User: How does a small protein grip a site made mostly of greasy helical side chains, with a few polar groups around the edge? The target is a phospholipid/glycerol acyltransferase from Prochlorococcus, and the binder is an 86-residue minibinder.

Target: MPLLHREKKICLGVDPFWSRLAMVATQDIALNNFFRRRIVIGGENLPLSGSVVLAPTHRSRWDALMLTMAAGRRITNRDCRYMVTRSEMRGVQGWFLNRLGCFPIDQGRPSLTTLRYAVDLLISSQQLVVFPEGKINRLGEPVKLKKGLIRLAQLASNKGLEIKIVPVGLAYSDVIPKFYGSASICFSKPIIISRDFKQPTNDFNIELSKSMRSAEQSALLAVGRR

Starting binder: HDDDDDDFFDFDDDGMVIFILVSMQIVLVKQAADSDNPDEVLEKMKPFSAFIKYFAKNSSGKDSKILKIMLRIMESAMEYYEQKKQ

Co-folded model of the target and the binder:
């Protein structure tokens, strides 16, 4: 009973029609025709089953399309369930994102209701995406992590769930992606969060930040950038 | 400042949003042409047309002109399918 009410307040799930339309429009038409090359590195690191959280760097609005191409339903038979900023889920845009399985999170102060919903999805072996930086960071500054991901990991561990966090790096041949440019995505080895997760928050953030940055450097090299 | 940006559509320099919206319209129109059921077609077209109308109102210049053209195409298509319900 509380679960049904909680689900109605957070997300409508993945609508079959709108998700199929979005896949064709974003993948087969937009992504395929905008970039001349789309490079995937480390795809063998991407788990095909189990409770997975993808933790990408955030450098462009194209990041989600690239990640969906490399890890979404066509690759893993699982949709990428994006946890997005609450303000992005408003209005008409929110209407569509809600039907694509996206749901809101305040990464600075994530609500327990949202975190519980995310854990329910992980228990169902779904694939979540959290951009741990919380915003697009074009300046090349060090990766700074918001609290959303560590709080999700802690709650999942407290509920006896083992999860895999996959650090992901995204890069483009230009800082602001340009038509006919190149795009790349790199998956690092997963970080395992056991059922009795005891790692101090600072150590976890350092490990994740380093791995995300390393994946980003590999992606940058693939498109000819430092 | 971040709150306000998140509530409004703002076109970036790479043209991603227009590219995606055009792509979505193409797919939606193709699916409508393949359907035998006007009610199902209208059920999908109406939300998308509202989406285009929103972005047309919240954009300027070339982008706004493109979106207004897209909106007129969708409105004409919806009118056609409204008549086919009979």
């Amino acid at each position: 009973m509380p679960l049904l009410h909680r689900e109605k307040k957070i997300c409508l799930g993945v609508d079959p029609f709108w998700s199929r339309l979005a896949m064709v429009a974003t993948q087969d038409i937009a992504l395929n025709n905008f970039f001349r090359r789309r490079i995937v590195i480390g795809g063998e690191n991407l788990p095909l089953s189990g409770s997975v959280v993808l933790a990408p760097t955030h450098r462009s609005r194209w990041d989600a399309l690239m990640l969906t191409m490399a890890a979404g339903r066509r690759i893993t038979n699982r949709d990428c369930r994006y946890m997005v900023t609450r303000s992005e889920m408003r209005g008409v845009q929110g209407w569509f994102l809600n039907r694509l399985g996206c749901f809101p999170i305040d990464q600075g102060r994530p609500s327990l209701t949202t975190l519980r919903y995310a854990v329910d999805l992980l228990i169902s072996s779904q694939q979540l995406v959290v951009f741990p930086e919380g915003k697009i960071n074009r300046l090349g500054e060090p990766v700074k992590l918001k609290k959303g991901l560590i709080r999700l990991a802690q709650l999942a561990s407290n509920k006896g769930l083992e999860i895999k966090i996959v650090p992901v790096g995204l890069a483009y041949s230009d800082v602001i992606p340009k038509f006919y440019g190149s795009a790349s995505i790199c998956f690092s080895k997963p970080i395992i969060i056991s059922r009795d997760f005891k790692q101090p928050t600072n150590d976890f953030n350092i490990e994740l930040s380093k791995s995300m940055r390393s994946a980003e450097q590999s992606a940058l090299l693939a498109v000819g950038r430092r | 400042h971040d709150d306000d940006d998140d509530d409004f559509f703002d076109f970036d320099d790479d043209g991603m949003v227009i590219f995606i919206l055009v792509s979505m319209q193409i797919v939606l129109v193709k699916q409508a042409a393949d359907s035998d059921n006007p009610d199902e077609v209208l059920e999908k077209m109406k939300p998308f047309s509202a989406f285009i109308k929103y972005f047309a109102k919240n954009s300027s210049g070339k982008d706004s002109k493109i979106l207004k053209i897209m909106l007129r195409i969708m409105e004409s298509a919806m009118e056609y399918y409204e008549q086919k319900k009979q």

Expert: It has to bury nonpolar surface snugly without stranding polar groups away from water. This binder approaches with two helices and an acidic N-terminal loop. All structures and binding effects discussed here are computed, and none is measured.

User: The first round changes the binder by V17M, K44D and F48I. What happens?

Expert: The set is predicted to be neutral. Binder M17, like the valine, only grazes target R61. D44 keeps target F17 but loses W18, while I48 adds W18 to its contact with F96. These shifts may offset each other, and the starting design remains the baseline.

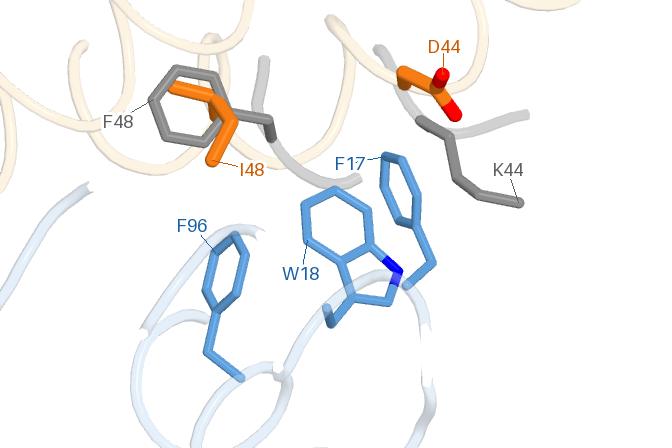
K44D and F48I near target F17, W18 and F96, with old side chains gray, new ones orange and target residues blue. Only one of the repeated predictions is pictured each time, with dashes for its possible hydrogen bonds; a bond that most other predictions lack is treated as absent in the text.

User: What about S23E with Q31N?

Expert: Computed binding goes down, so the pair is dropped. In the first helix, binder S23 lies against target A25 and I29, and Q31 against F17. The variant has no reliable placement. Burying a glutamate there is plausibly costly, though the shorter asparagine could also contribute.

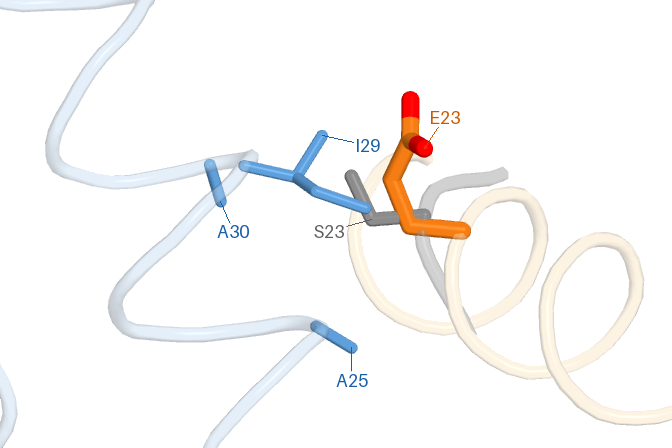
S23E with target A25, I29 and A30.

User: And D7L with M16H?

Expert: Predicted binding is unchanged, and so is the baseline. Binder H16 rests on target R61 and W62 as methionine did. In the loop, L7 gains a backbone hydrogen bond to R61, while binder D10 trades its own for a salt bridge. The loop seems to have comparable ways of meeting that arginine.

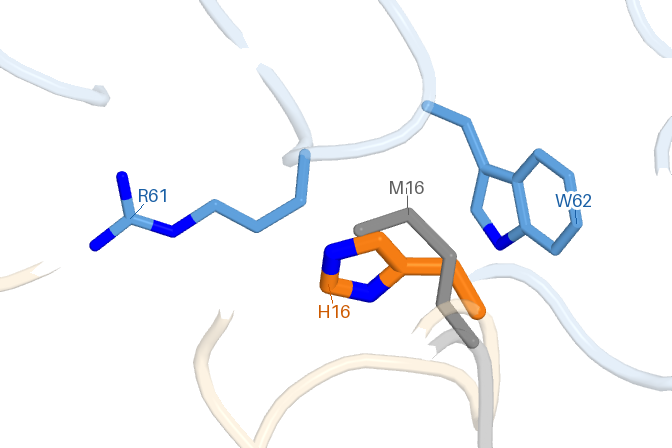
M16H beside target R61 and W62.

User: How do D14E and F51Y fare?

Expert: The calculation neither favors nor disfavors them, and neither is kept. Binder E14 loses the aspartate's hydrogen bond to target W62. In the second helix, F51 covered target V92, Q93 and F96, whereas Y51 retains only V92. The pose shifts and binder M16 reaches target L65, perhaps compensating.

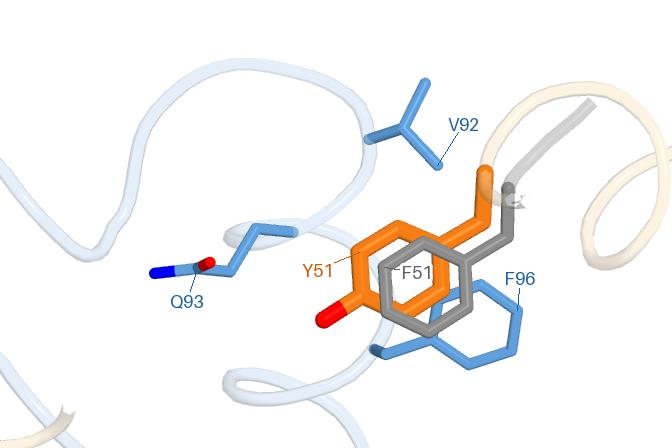
F51Y with target V92, Q93 and F96.

User: What do F19W, P47A and F48M do?

Expert: Together they are predicted to be neutral, leaving the baseline in place. Binder W19 keeps target A30, N33 and F34 and extends to F179. However, A47 holds target W18 without W95, and M48 loses F96. A gain on one helix may balance losses on the other.

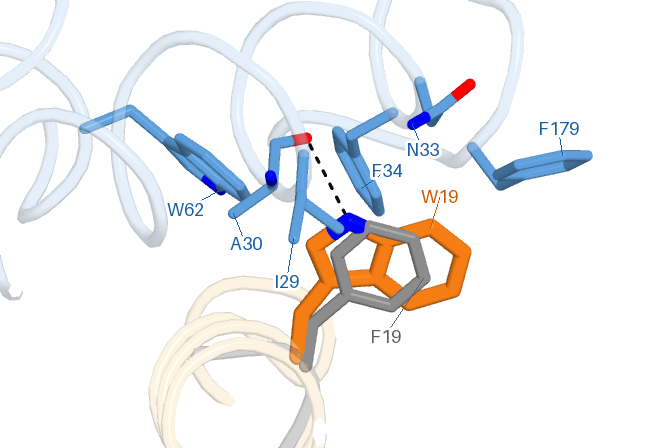
F19W among target I29, A30, N33, F34, W62 and F179.

User: What comes of M24Q with F48Y?

Expert: This variant is predicted to bind more weakly and is set aside. Binder M24 sat on target L21 and A25, and F48 on F96. Both substitutions bring polar groups to greasy surfaces, a likely penalty, but the new pose is too uncertain to blame either one.

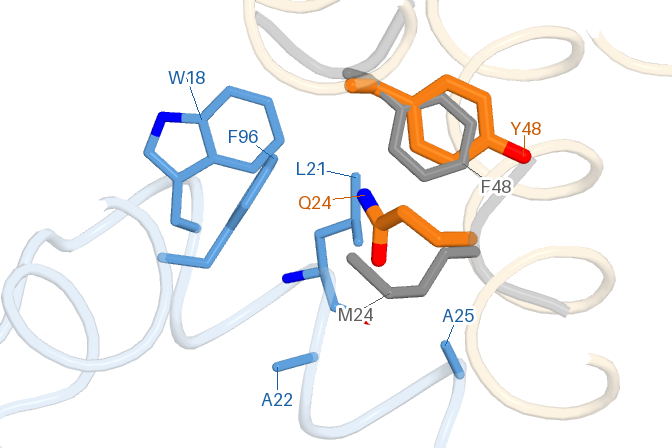
M24Q and F48Y, laid onto the earlier design's pose, with target W18, L21, A22, A25 and F96.

User: And D12K with F19Y?

Expert: Computed binding holds level, so the baseline stands. Binder D12 only brushed target R61, and K12 has no lasting contact. Y19 covers target A30, N33 and F34 just as phenylalanine did, suggesting that this patch accepts various aromatic rings.

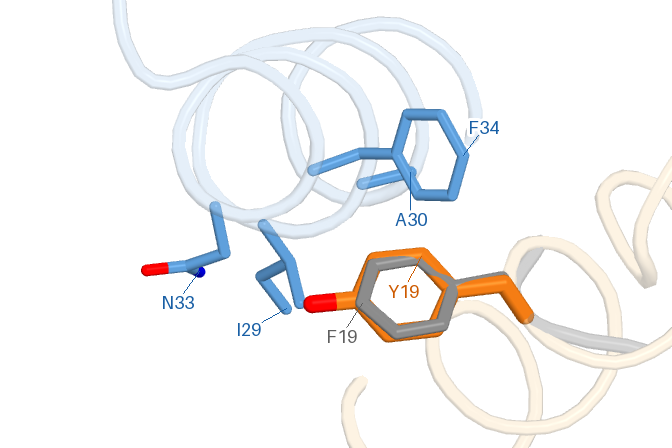
F19Y beside target I29, A30, N33 and F34.

User: How does F19N with S23W turn out?

Expert: It is disfavored by the calculation and discarded. No dependable pose emerges. Asparagine removes the binder ring that lay on target A30, N33 and F34, while tryptophan adds bulk where serine fitted against A25 and I29. Either lost packing or crowding could be responsible.

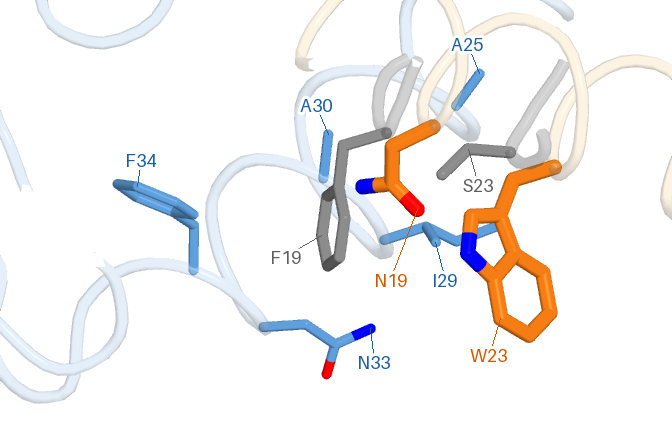
F19N and S23W with target A25, I29, A30, N33 and F34.

User: What about D10Q, M24L and L28R?

Expert: They are predicted to impair binding and are not carried forward. Binder D10 made a backbone hydrogen bond to target R61, M24 touched L21 and A25, and L28 touched F17 and L21. The new arrangement is uncertain. Arginine's charge on that nonpolar patch is my main suspect, but nothing isolates it.

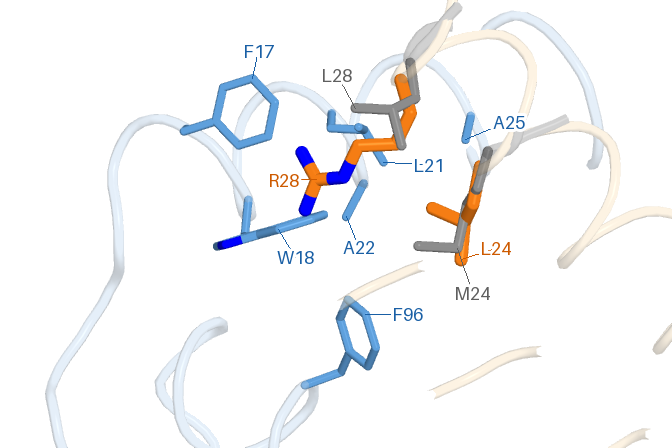
M24L and L28R, laid onto the earlier design's pose, with target F17, W18, L21, A22, A25 and F96.

User: What happens with D10W and D14N?

Expert: Predicted binding stays about the same, and the starting design is still the baseline. Binder W10 leans on target R61 in place of the backbone hydrogen bond. N14 hydrogen-bonds to the backbone of target P177, whereas aspartate bonded to W62. Neither original bond looks essential.

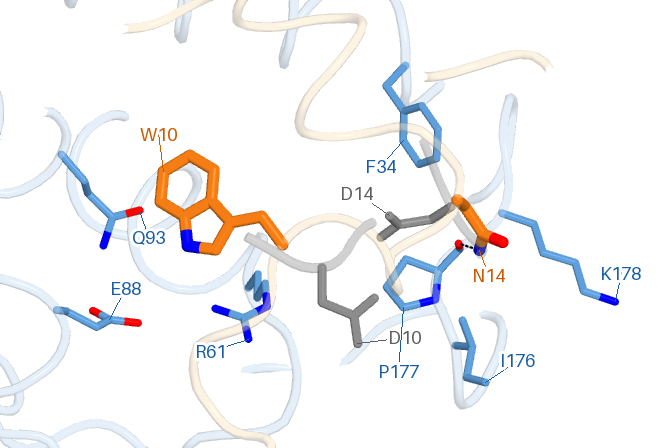
D14N and D10W with target F34, R61, E88, Q93, I176, P177 and K178.

User: And M24F with K44H?

Expert: Computed binding goes up sharply, and this becomes the baseline. Binder F24 keeps target L21 and A25 and spreads onto A22 and T26. Small alanines on a helix can leave a hollow that suits a flat ring. H44 touches target F17 and W18 as lysine did. The contacts therefore point to F24, although the two substitutions are not separated.

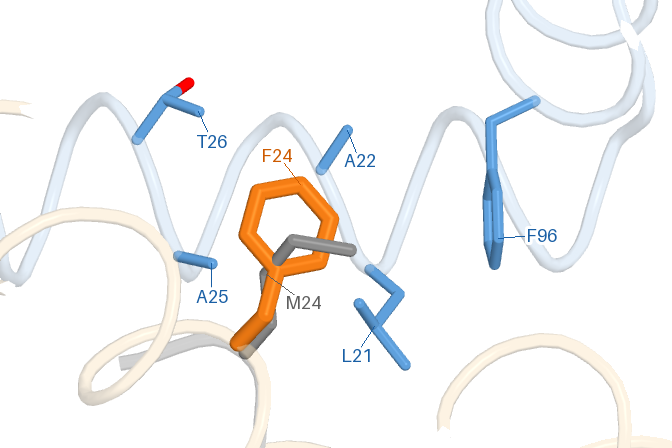
M24F against target L21, A22, A25, T26 and F96.

User: On that baseline, what do D7F and V27A do?

Expert: The variant is predicted to bind more tightly and takes over as the baseline. Binder A27 retains valine's contacts with target L21, V24 and A25. Binder S23 gains target A30, though binder F19 loses a contact with F179. The smaller alanine may let the helices settle closer. F7 only skims target R61 and E88, but removing an aspartate could matter too.

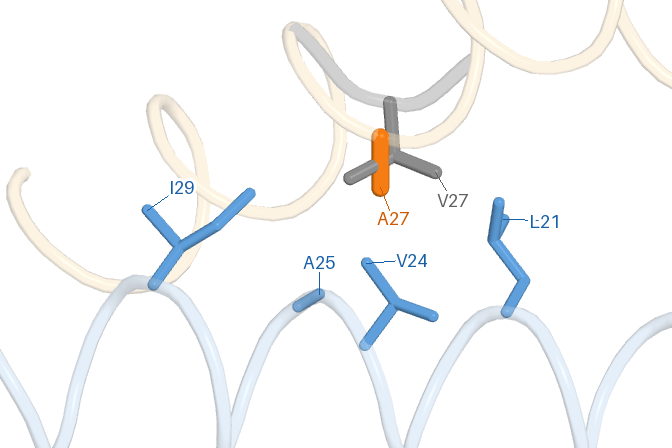
V27A facing target L21, V24, A25 and I29.

User: What about H1N and D5S?

Expert: The pair is predicted to be neutral and is not kept. Binder position 1 stays clear of the target either way, and S5, replacing an unengaged aspartate, only flicks past target T85 and E88.

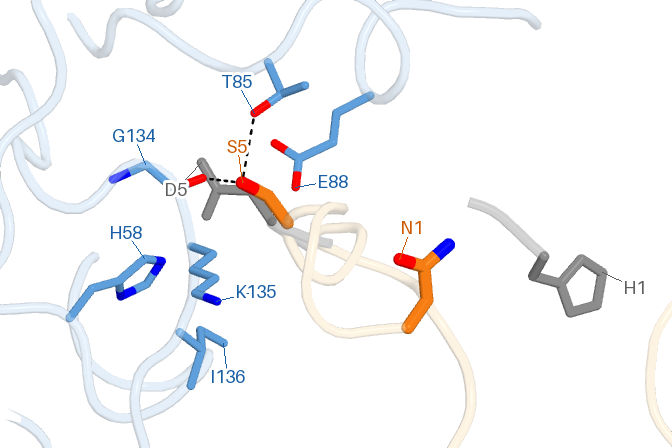
D5S and H1N with target H58, T85, E88, G134, K135 and I136.

User: And D5S together with D6S and F51L?

Expert: This combination is predicted to be beneficial, making it the new baseline. Binder S5 makes no stable contact. D6 grazed target H58, R61, E88 and I136, whereas S6 grazes only R61, so repulsion from E88 may be relieved. L51 keeps target V92 and F96 but gives up Q93. The contacts alone do not establish the cause.

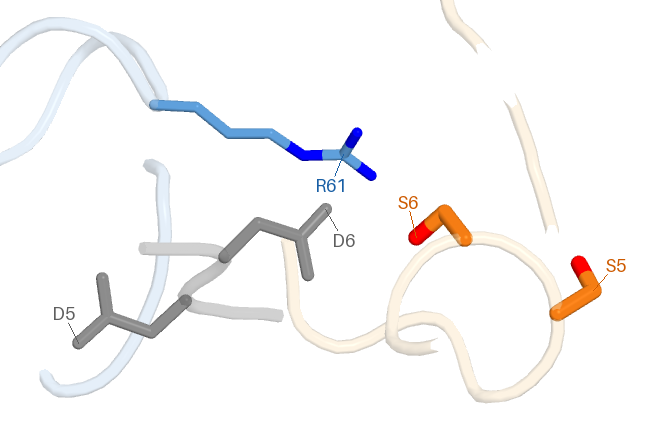
D6S and D5S near target R61, with the old binder laid onto the new pose.

User: How do A27Y and Q31Y fare?

Expert: They are predicted to be strongly deleterious, so the baseline stays. Binder Y31 still touches target F17. Y27 gains a hydrogen bond to target R20 and keeps L21 and V24, but loses A25. Binder I20, S23 and F24 also lose target W62, A30 and T26, respectively. A bulky ring at 27 probably props the helix away, although Y31 may share the blame.

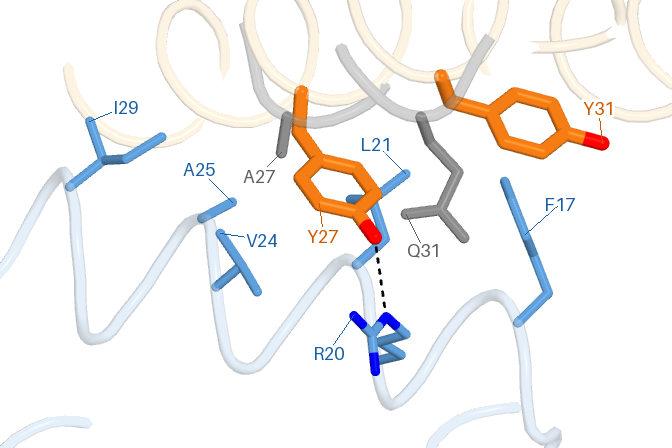
A27Y and Q31Y with target F17, R20, L21, V24, A25 and I29.

User: Which design is best overall, and what does this target want?

Expert: The best comes from round 14 and carries D5S, D6S, D7F, M24F, V27A, K44H and F51L. It has a confidently modelled interface and is predicted to bind far more tightly than the start.

Final binder: HDDDSSFFFDFDDDGMVIFILVSFQIALVKQAADSDNPDEVLEHMKPFSALIKYFAKNSSGKDSKILKIMLRIMESAMEYYEQKKQ

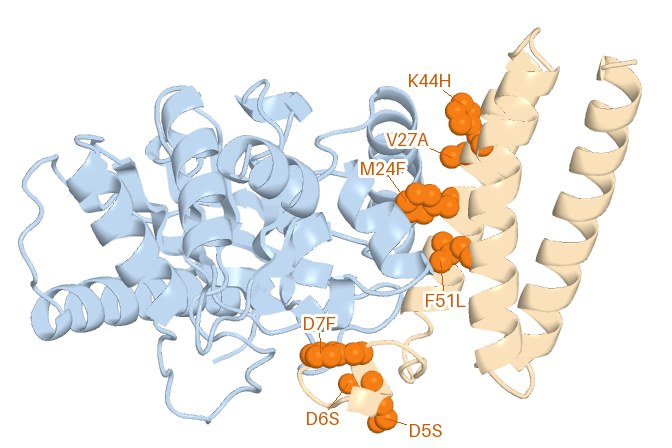
The whole final complex, with the target pale blue, the binder pale orange and side chains that differ from the start as orange spheres.

The predictions favor a close, mostly nonpolar fit along the binder's first helix. That means an aromatic at 19 for target A30, N33 and F34, phenylalanine at 24 for L21, A22, A25 and T26, and small residues at 23 and 27. Binder L28 and Q31 cover target F17, while M16 and I20 meet W62.

On the second helix, binder H44 and P47 cover target W18, and L51 supplies a nonpolar side chain for V92 and F96. The N-terminal loop tolerates varied side chains, and losing some of its acidity accompanies predicted gains.

The calculation argues against bulk at 23 or 27, charge at 23 or 28, and polar amides at 19 or 24. Each of these lessons is an inference, because every round combines substitutions.